Student: The target is a DUF4268 domain-containing protein from Bacteroidota, possibly just one domain of it: MYSKNEASLLKKEFWTAFGTYMKPIPSASGQFINWVNYKTGIKHLYFRADVTKRQASVSVEIVHSDNEERATLFEKLSMVQSLFAATTSGEWFWQPEVYDENGQPISRIIIVKENLNIFNKADWPGIISFLKEQLTGLDAFWILVKDSFEV

The starting minibinder is: MKSKEEIRAMKIRAGAILERFKESEPGAGLSQEDARFFLEYYRQISPGAARNFMRRYMKLVKKKRLAAE

Predicted complex (target, then binder):
């Protein structure tokens, strides 16, 4: 059983360990990047990695107050779905509209691996392996297509 | 380092992939094999060549969607 402070410290420890693990791995561009805080270069478009007491996930999220702009960007990603599939692995769910905890609509493309617990250090190698695999695949996709998304 | 002949062969293959995609069903994407080839093509020839291919691919996708409406 973890206190709020102990849980927060353990999460920070995990993300530090993951960042250190990823540090020597270059992007598909050949540049070294911040894998924990990935910069897509496109407003409203985010790559997120998350891990809880139940699961790990990697996602592409579009967060935009204008629903038509959000839908347009999601449609554009859908046009390159075969390239996404070629650079990534596993079963990704393409969700044109889901709602966050505050009821705000987002568009999301997500893969989840269940039965991974951030508070169990024995799970950390499996979590890190999953996040690395999915983030490097997502990066390879993004490097191939991102110029088509720039304005 | 790829030879001039290998680079030419990759360019020919990239063109053939676009022609097959042009003839495919509306809504169909590239095959996984062809998509992996484009990642290798980008890494071996240039970002500029890959960007030009992506522009042509996206134009075909848009045209095929409009034709299906």
């Amino acid at each position: 059983m973890y206190s709020k402070n102990e849980a927060s410290l353990l999460k920070k420890e995990f993300w530090t360990a993951f960042g250190t693990y990823m540090k020597p791995i270059p992007s598909a561009s050949g540049q070294f990047i911040n894998w924990v805080n990935y910069k897509t270069g496109i407003k409203h478009l985010y790559f997120r990695a998350d891990v809880t007491k139940r699961q790990a996930s990697v996602s592409v999220e579009i967060v935009h107050s204008d629903n038509e702009e959000r839908a347009t960007l999601f449609e554009k990603l859908s046009m390159v779905q075969s390239l996404f599939a070629a650079t990534t692995s596993g079963e990704w769910f393409w969700q044109p509209e889901v709602y966050d905890e505050n009821g705000q609509p987002i568009s999301r493309i997500i893969i989840v691996k269940e039965n991974l617990n951030i508070f169990n250090k024995a799970d950390w190698p499996g979590i890190i392996s999953f996040l690395k695999e999915q983030l490097t695949g997502l990066d390879a996709f993004w490097i191939l297509v991102k110029d088509s998304f720039e304005v | 380092m790829k030879s001039k002949e290998e680079i030419r062969a990759m360019k020919i293959r990239a063109g053939a992939i676009l022609e097959r995609f042009k003839e495919s069903e509306p809504g169909a994407g590239l095959s996984q094999e062809d998509a992996r080839f484009f990642l290798e093509y980008y890494r071996q020839i240039s970002p500029g060549a890959a960007r030009n291919f992506m522009r042509r691919y996206m134009k075909l996708v848009k045209k095929k969607r409009l034709a299906a409406e």

Where do they meet?

Tutor: On a helical patch of the target, where hydrophobic M79, V80, L83 and V145 lie among polar E75, S82 and D147. The binder faces it with helices 2 and 3 and a loop. It has 69 residues, so every higher number belongs to the target. All structures and binding outcomes here are predicted, and none is measured.

Student: Binder M54, in helix 3, rests against L83 and V145. I'm worried M54->F might wreck binding. Should I be?

Tutor: Yes, binding is predicted to worsen, so M54 stays. The variant has no reliable placement on the target. A rigid ring may not fit where flexible methionine does.

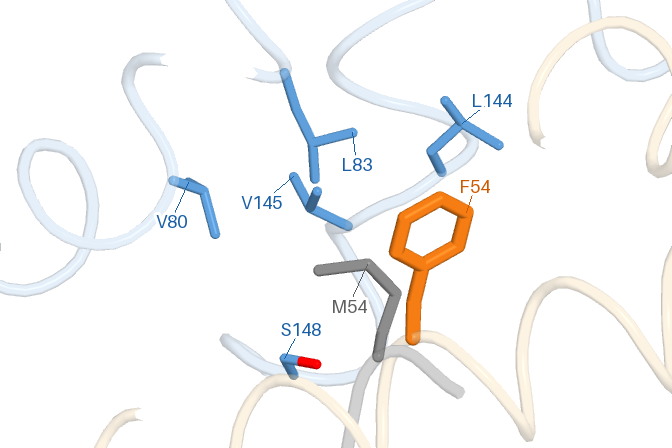
M54->F near target L83 and V145, with the old side chain gray, the new one orange and target residues blue. These views use one predicted model apiece and draw its polar contacts as dashes; the text counts only contacts that most of the models share.

Student: Loop residue G29 grazes S82, and M58 in helix 3 contacts K76, M79 and V80. How would G29->Y/M58->K change the interaction?

Tutor: It would weaken it, by prediction, and docking becomes uncertain. Lysine's charge may suit that largely hydrophobic spot poorly, though the tyrosine could also be responsible.

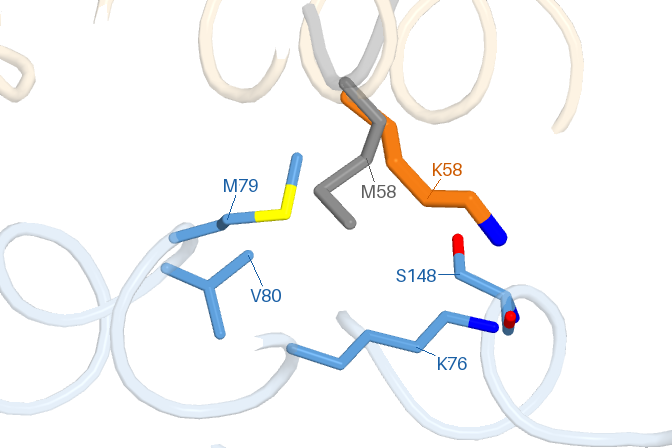
M58->K overlaid on the earlier pose, near target K76, M79 and V80.

Student: A35, in helix 2, sits against L83. Does A35->Y compromise recognition of the target?

Tutor: Yes, predicted recognition suffers, with no dependable binding mode. Tyrosine adds both bulk and a hydroxyl, and this variant cannot say which matters.

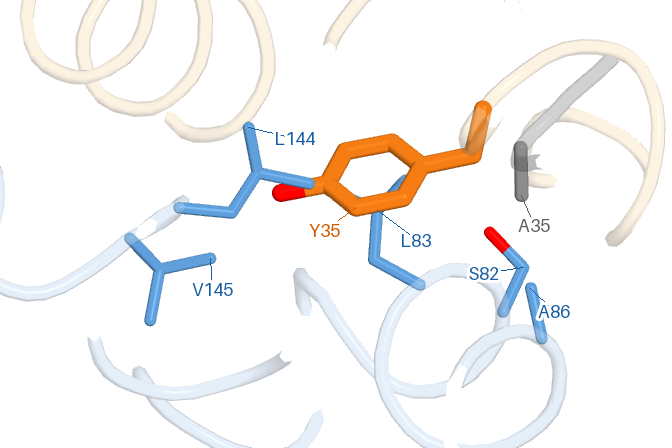
A35->Y overlaid on the earlier pose, near target S82, L83 and A86.

Student: Y42 in helix 2 contacts I143, while K62 in helix 3 brushes M79. Should I worry about Y42->F/K62->Y?

Tutor: No, it should enhance binding, and it becomes the running best. The binder shifts: F42 meets L144, and Y62 has no lasting target contact. A35 gains S82, M58 trades K76 and M79 for S148, and R51 loses its salt bridge to D147. Dropping the hydroxyl at 42 may suit a hydrophobic neighbor, but neither replacement can be credited alone.

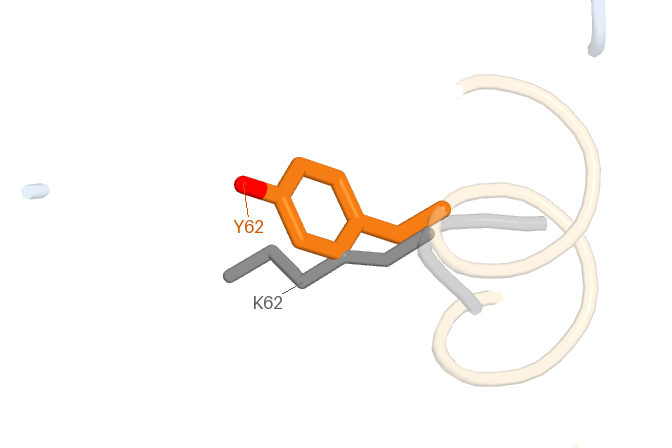
K62->Y with the old binder overlaid on the new pose, and no target residue close enough to draw.

Student: Now A35 touches S82 and L83, and L39, a turn along, touches A86 and T87. What would A35->Q/L39->F do?

Tutor: It would greatly weaken predicted binding, leaving no convincing pose. A polar amide against L83, a crowded ring at 39, or both could explain that.

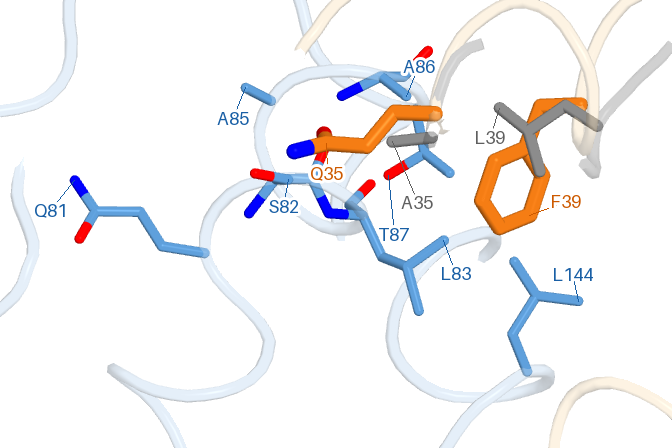
A35->Q/L39->F overlaid on the earlier pose, near target S82, L83, A86 and T87.

Student: S31, in the loop, skims S82, and Q32, in helix 2, skims S82, A85 and A86. Does S31->I/Q32->R compromise recognition?

Tutor: Yes, the prediction is worse and the placement unreliable. Such light original contacts don't explain why.

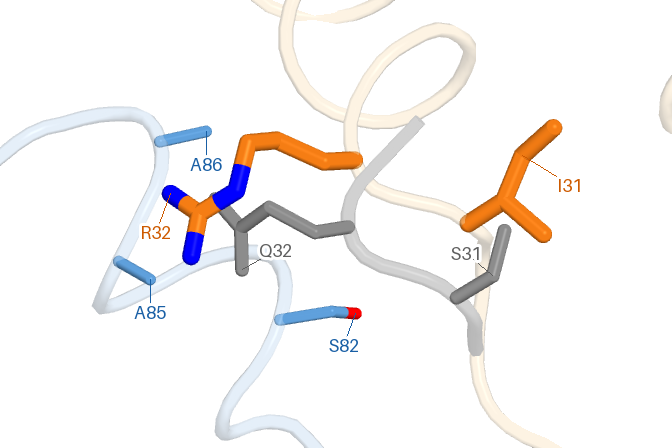
S31->I/Q32->R near target S82, A85 and A86.

Student: E69, at the binder's tail, makes no consistent target contact. Might E69->R wreck binding?

Tutor: No, it seems to leave predicted binding alone, and it isn't kept. R69 just reaches E75, while L39 picks up L144 and M54 loses it. Opposite charges probably gain little from so glancing an encounter.

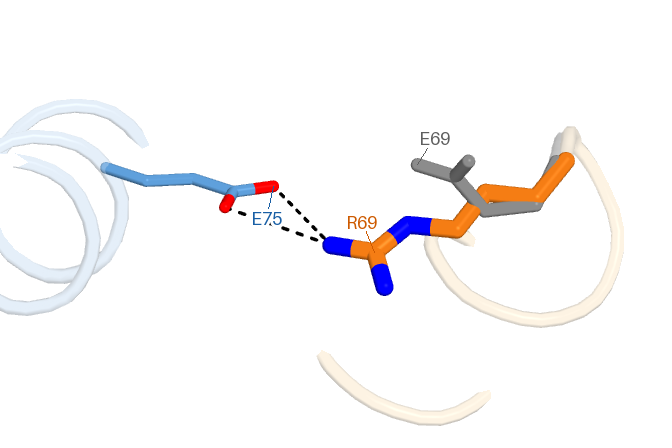
E69->R near target E75, with the old binder overlaid on the new pose.

Student: Like Q32, R36 in helix 2 lightly touches A86. How would Q32->E/R36->E change the interaction?

Tutor: It is expected to weaken it, and no clear pose emerges. The added negative charge may be unwelcome near the target's acidic residues, though neither replacement is singled out.

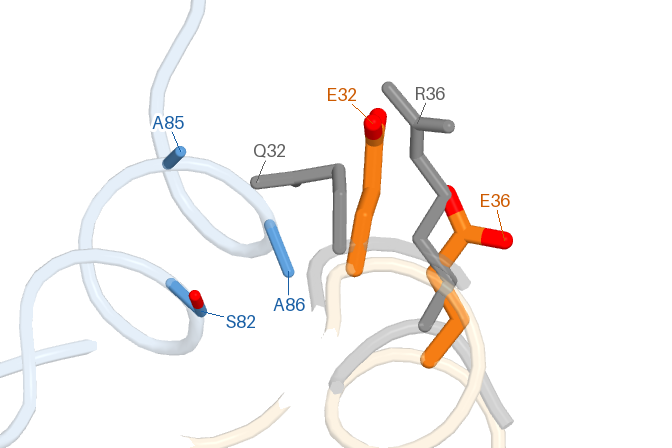
Q32->E/R36->E near target S82, A85 and A86.

Student: In the running best, G29 has no stable contact with the target. Does G29->L compromise recognition?

Tutor: No, predicted recognition improves greatly, making this the running best. L29 settles against M79, and the R51 salt bridge to D147 returns. Leucine probably covers hydrophobic surface that glycine, lacking a side chain, leaves exposed.

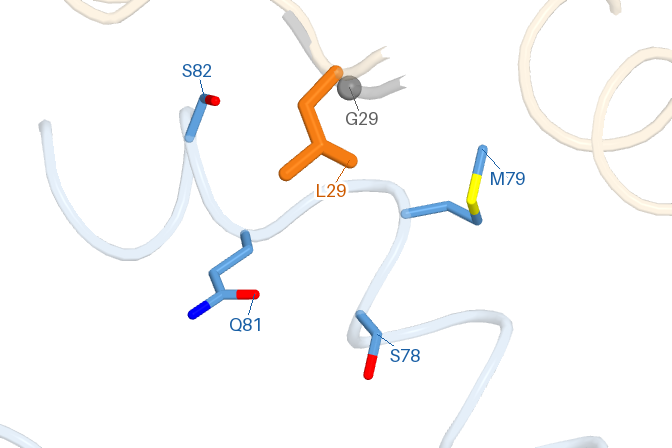
G29->L near target S78, M79 and S82.

Student: A35 still lies against S82 and L83, with R36 grazing A86. I'm worried about A35->Q/R36->E. Should I be?

Tutor: Yes, binding is predicted to worsen sharply, without a trustworthy pose. Each replacement has appeared in another weakened pair, so either may contribute. Glutamine is a plausible mismatch for L83.

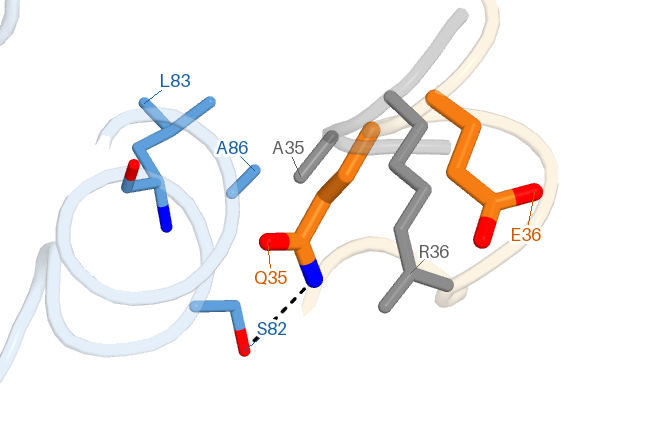
A35->Q/R36->E near target S82, L83 and A86.

Student: Q32 still only brushes S82, A85 and A86. How would Q32->R alone change the interaction?

Tutor: It would weaken it in the model. R32 grazes only A85, the R51 salt bridge to D147 goes, and binder V61 loses V80. The long, charged side chain may nudge the binder out of position.

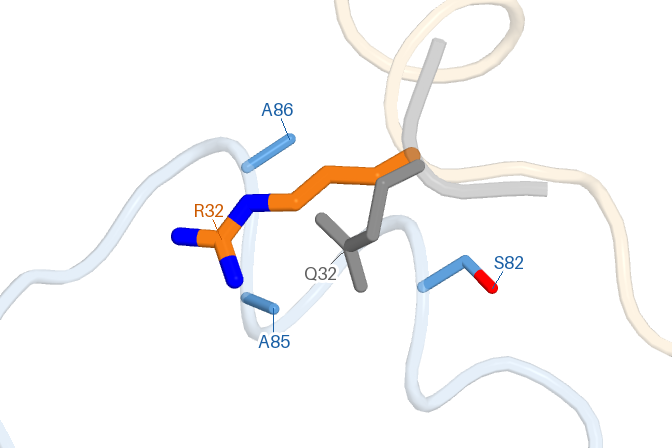
Q32->R near target S82, A85 and A86.

Student: A35 contacts S82 and L83, and M58 now contacts V80 and S148. Does A35->F/M58->F compromise recognition?

Tutor: No, recognition is predicted to improve, and this becomes the running best. F35 keeps alanine's partners, while F58 spreads across K76, M79, V80, V145, S148 and F149. Q32 closes in on A85 and A86, L39 moves from A86 and T87 to L83, and F42 loses L144. The ring at 58 seems to fill a broad hollow, but the pair shares the credit.

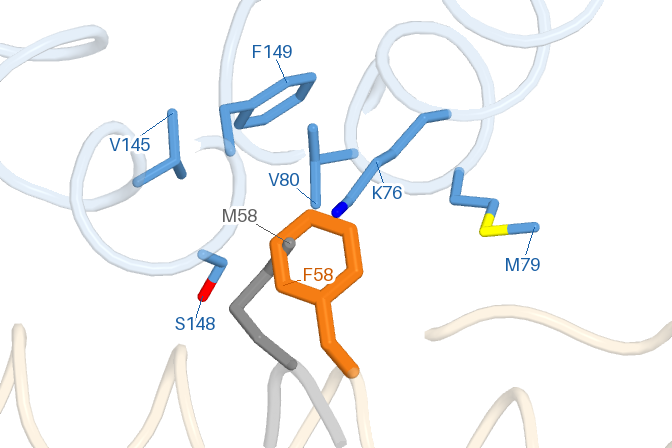
M58->F near target K76, M79, V80, V145, S148 and F149.

Student: R51, in helix 3, now lies along I143 and L144. Should I fear that R51->W wrecks binding?

Tutor: Yes, predicted binding falls steeply, and no credible pose remains. Arginine can lay its slender chain on those residues while keeping its charge near D147. Tryptophan presumably does neither.

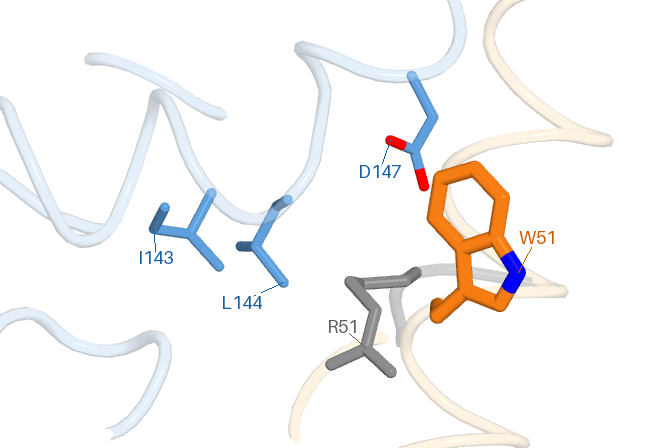
R51->W overlaid on the earlier pose, near target I143, L144 and D147.

Student: F35 rests on S82 and L83. How would F35->Y change the interaction?

Tutor: It would weaken it greatly, according to the prediction, leaving the docking unresolved. Only a hydroxyl is added, so that group probably clashes or is buried without a hydrogen-bond partner. That also fits A35->Y.

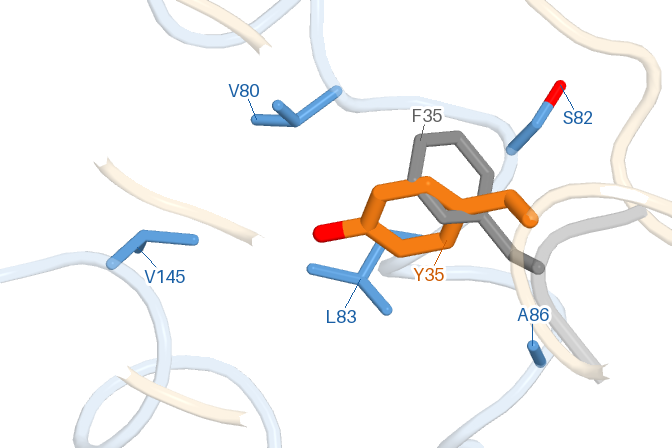
F35->Y overlaid on the earlier pose, near target V80, L83 and V145.

Student: Q32 now sits against A85 and A86. Does Q32->E compromise recognition?

Tutor: No, predicted recognition is about the same, and Q32 stays. Glutamate has a similar shape and keeps both contacts. That casts suspicion on R36->E in the earlier pairing, although the surrounding design has changed.

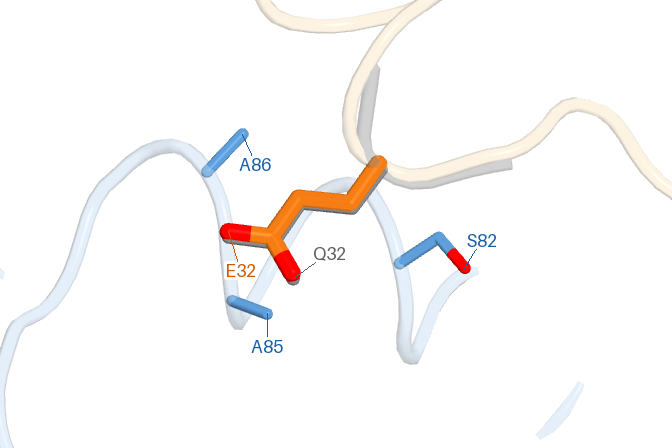
Q32->E near target S82, A85 and A86.

Student: L30, in the loop, brushes S82, and L39 contacts L83. Should I worry about L30->S/L39->F?

Tutor: Yes, binding is predicted to be much worse, with no secure placement. Both variants containing F39 fare badly, which hints at crowding, but losing L30 could also unsettle the loop.

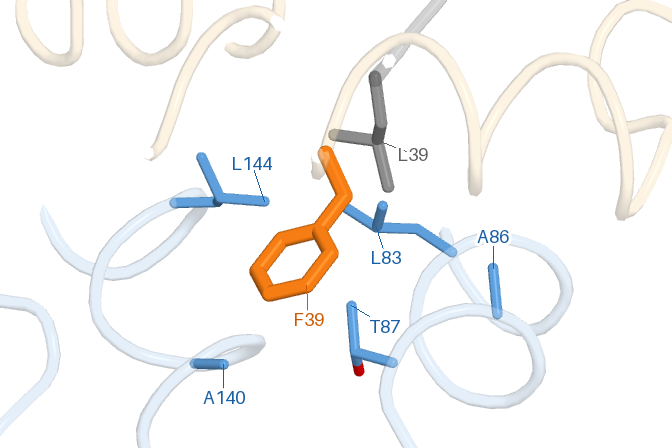
L39->F near target L83, A86, T87 and L144.

Student: K11, in helix 1, has no regular target contact, while Y62 now leans on M79. How would K11->Q/Y62->Q change the interaction?

Tutor: It would weaken predicted binding. Neither glutamine holds a target contact, although Q32 gains a hydrogen bond to the A85 backbone. Losing the ring against M79 is the likelier cause, though K11->Q cannot be excluded.

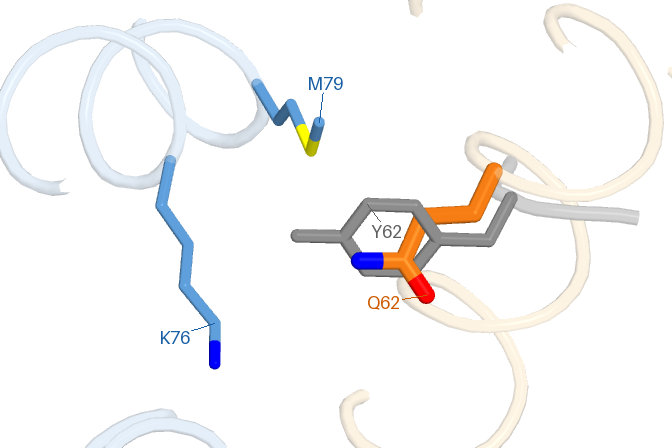
Y62->Q near target K76 and M79.

Student: Which design is best overall?

Tutor: The one carrying G29->L/A35->F/Y42->F/M58->F/K62->Y, with a confidently modelled interface and far better predicted binding than the start: MKSKEEIRAMKIRAGAILERFKESEPGALLSQEDFRFFLEYFRQISPGAARNFMRRYFKLVYKKRLAAE

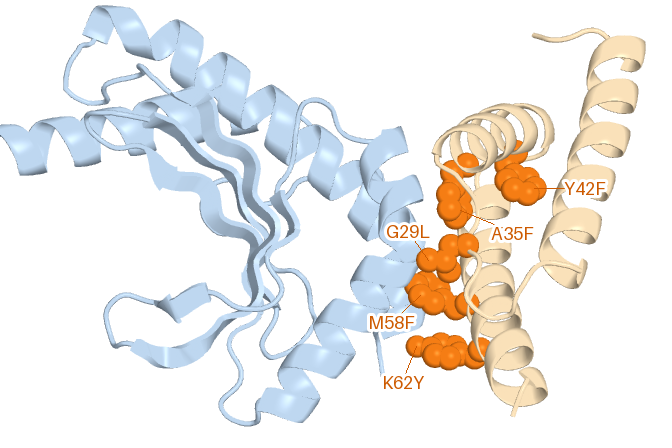
The final complex, with the target pale blue, the binder pale orange and side chains that differ from the start as orange spheres.

Student: So what does this target want from a binder?

Tutor: The predictions favor a hydrophobic center with charged edges. Binder L29, V61 and Y62 gather around target M79, Y57 meets V80, and F58 reaches from there to F149. F35, L39 and M54 cover L83. At the edges, R51 lies along I143 and L144, while R55 and R65 form salt bridges with D147 and E75.

Shape matters too. The predictions favor leucine at 29, a hydroxyl-free ring at 35, methionine at 54 and arginine at 51, and they accept glutamine or glutamate at 32. They argue against Y35, F54, W51 and R32. From paired replacements only, they also caution against Q35, E36, F39, K58 and Q62.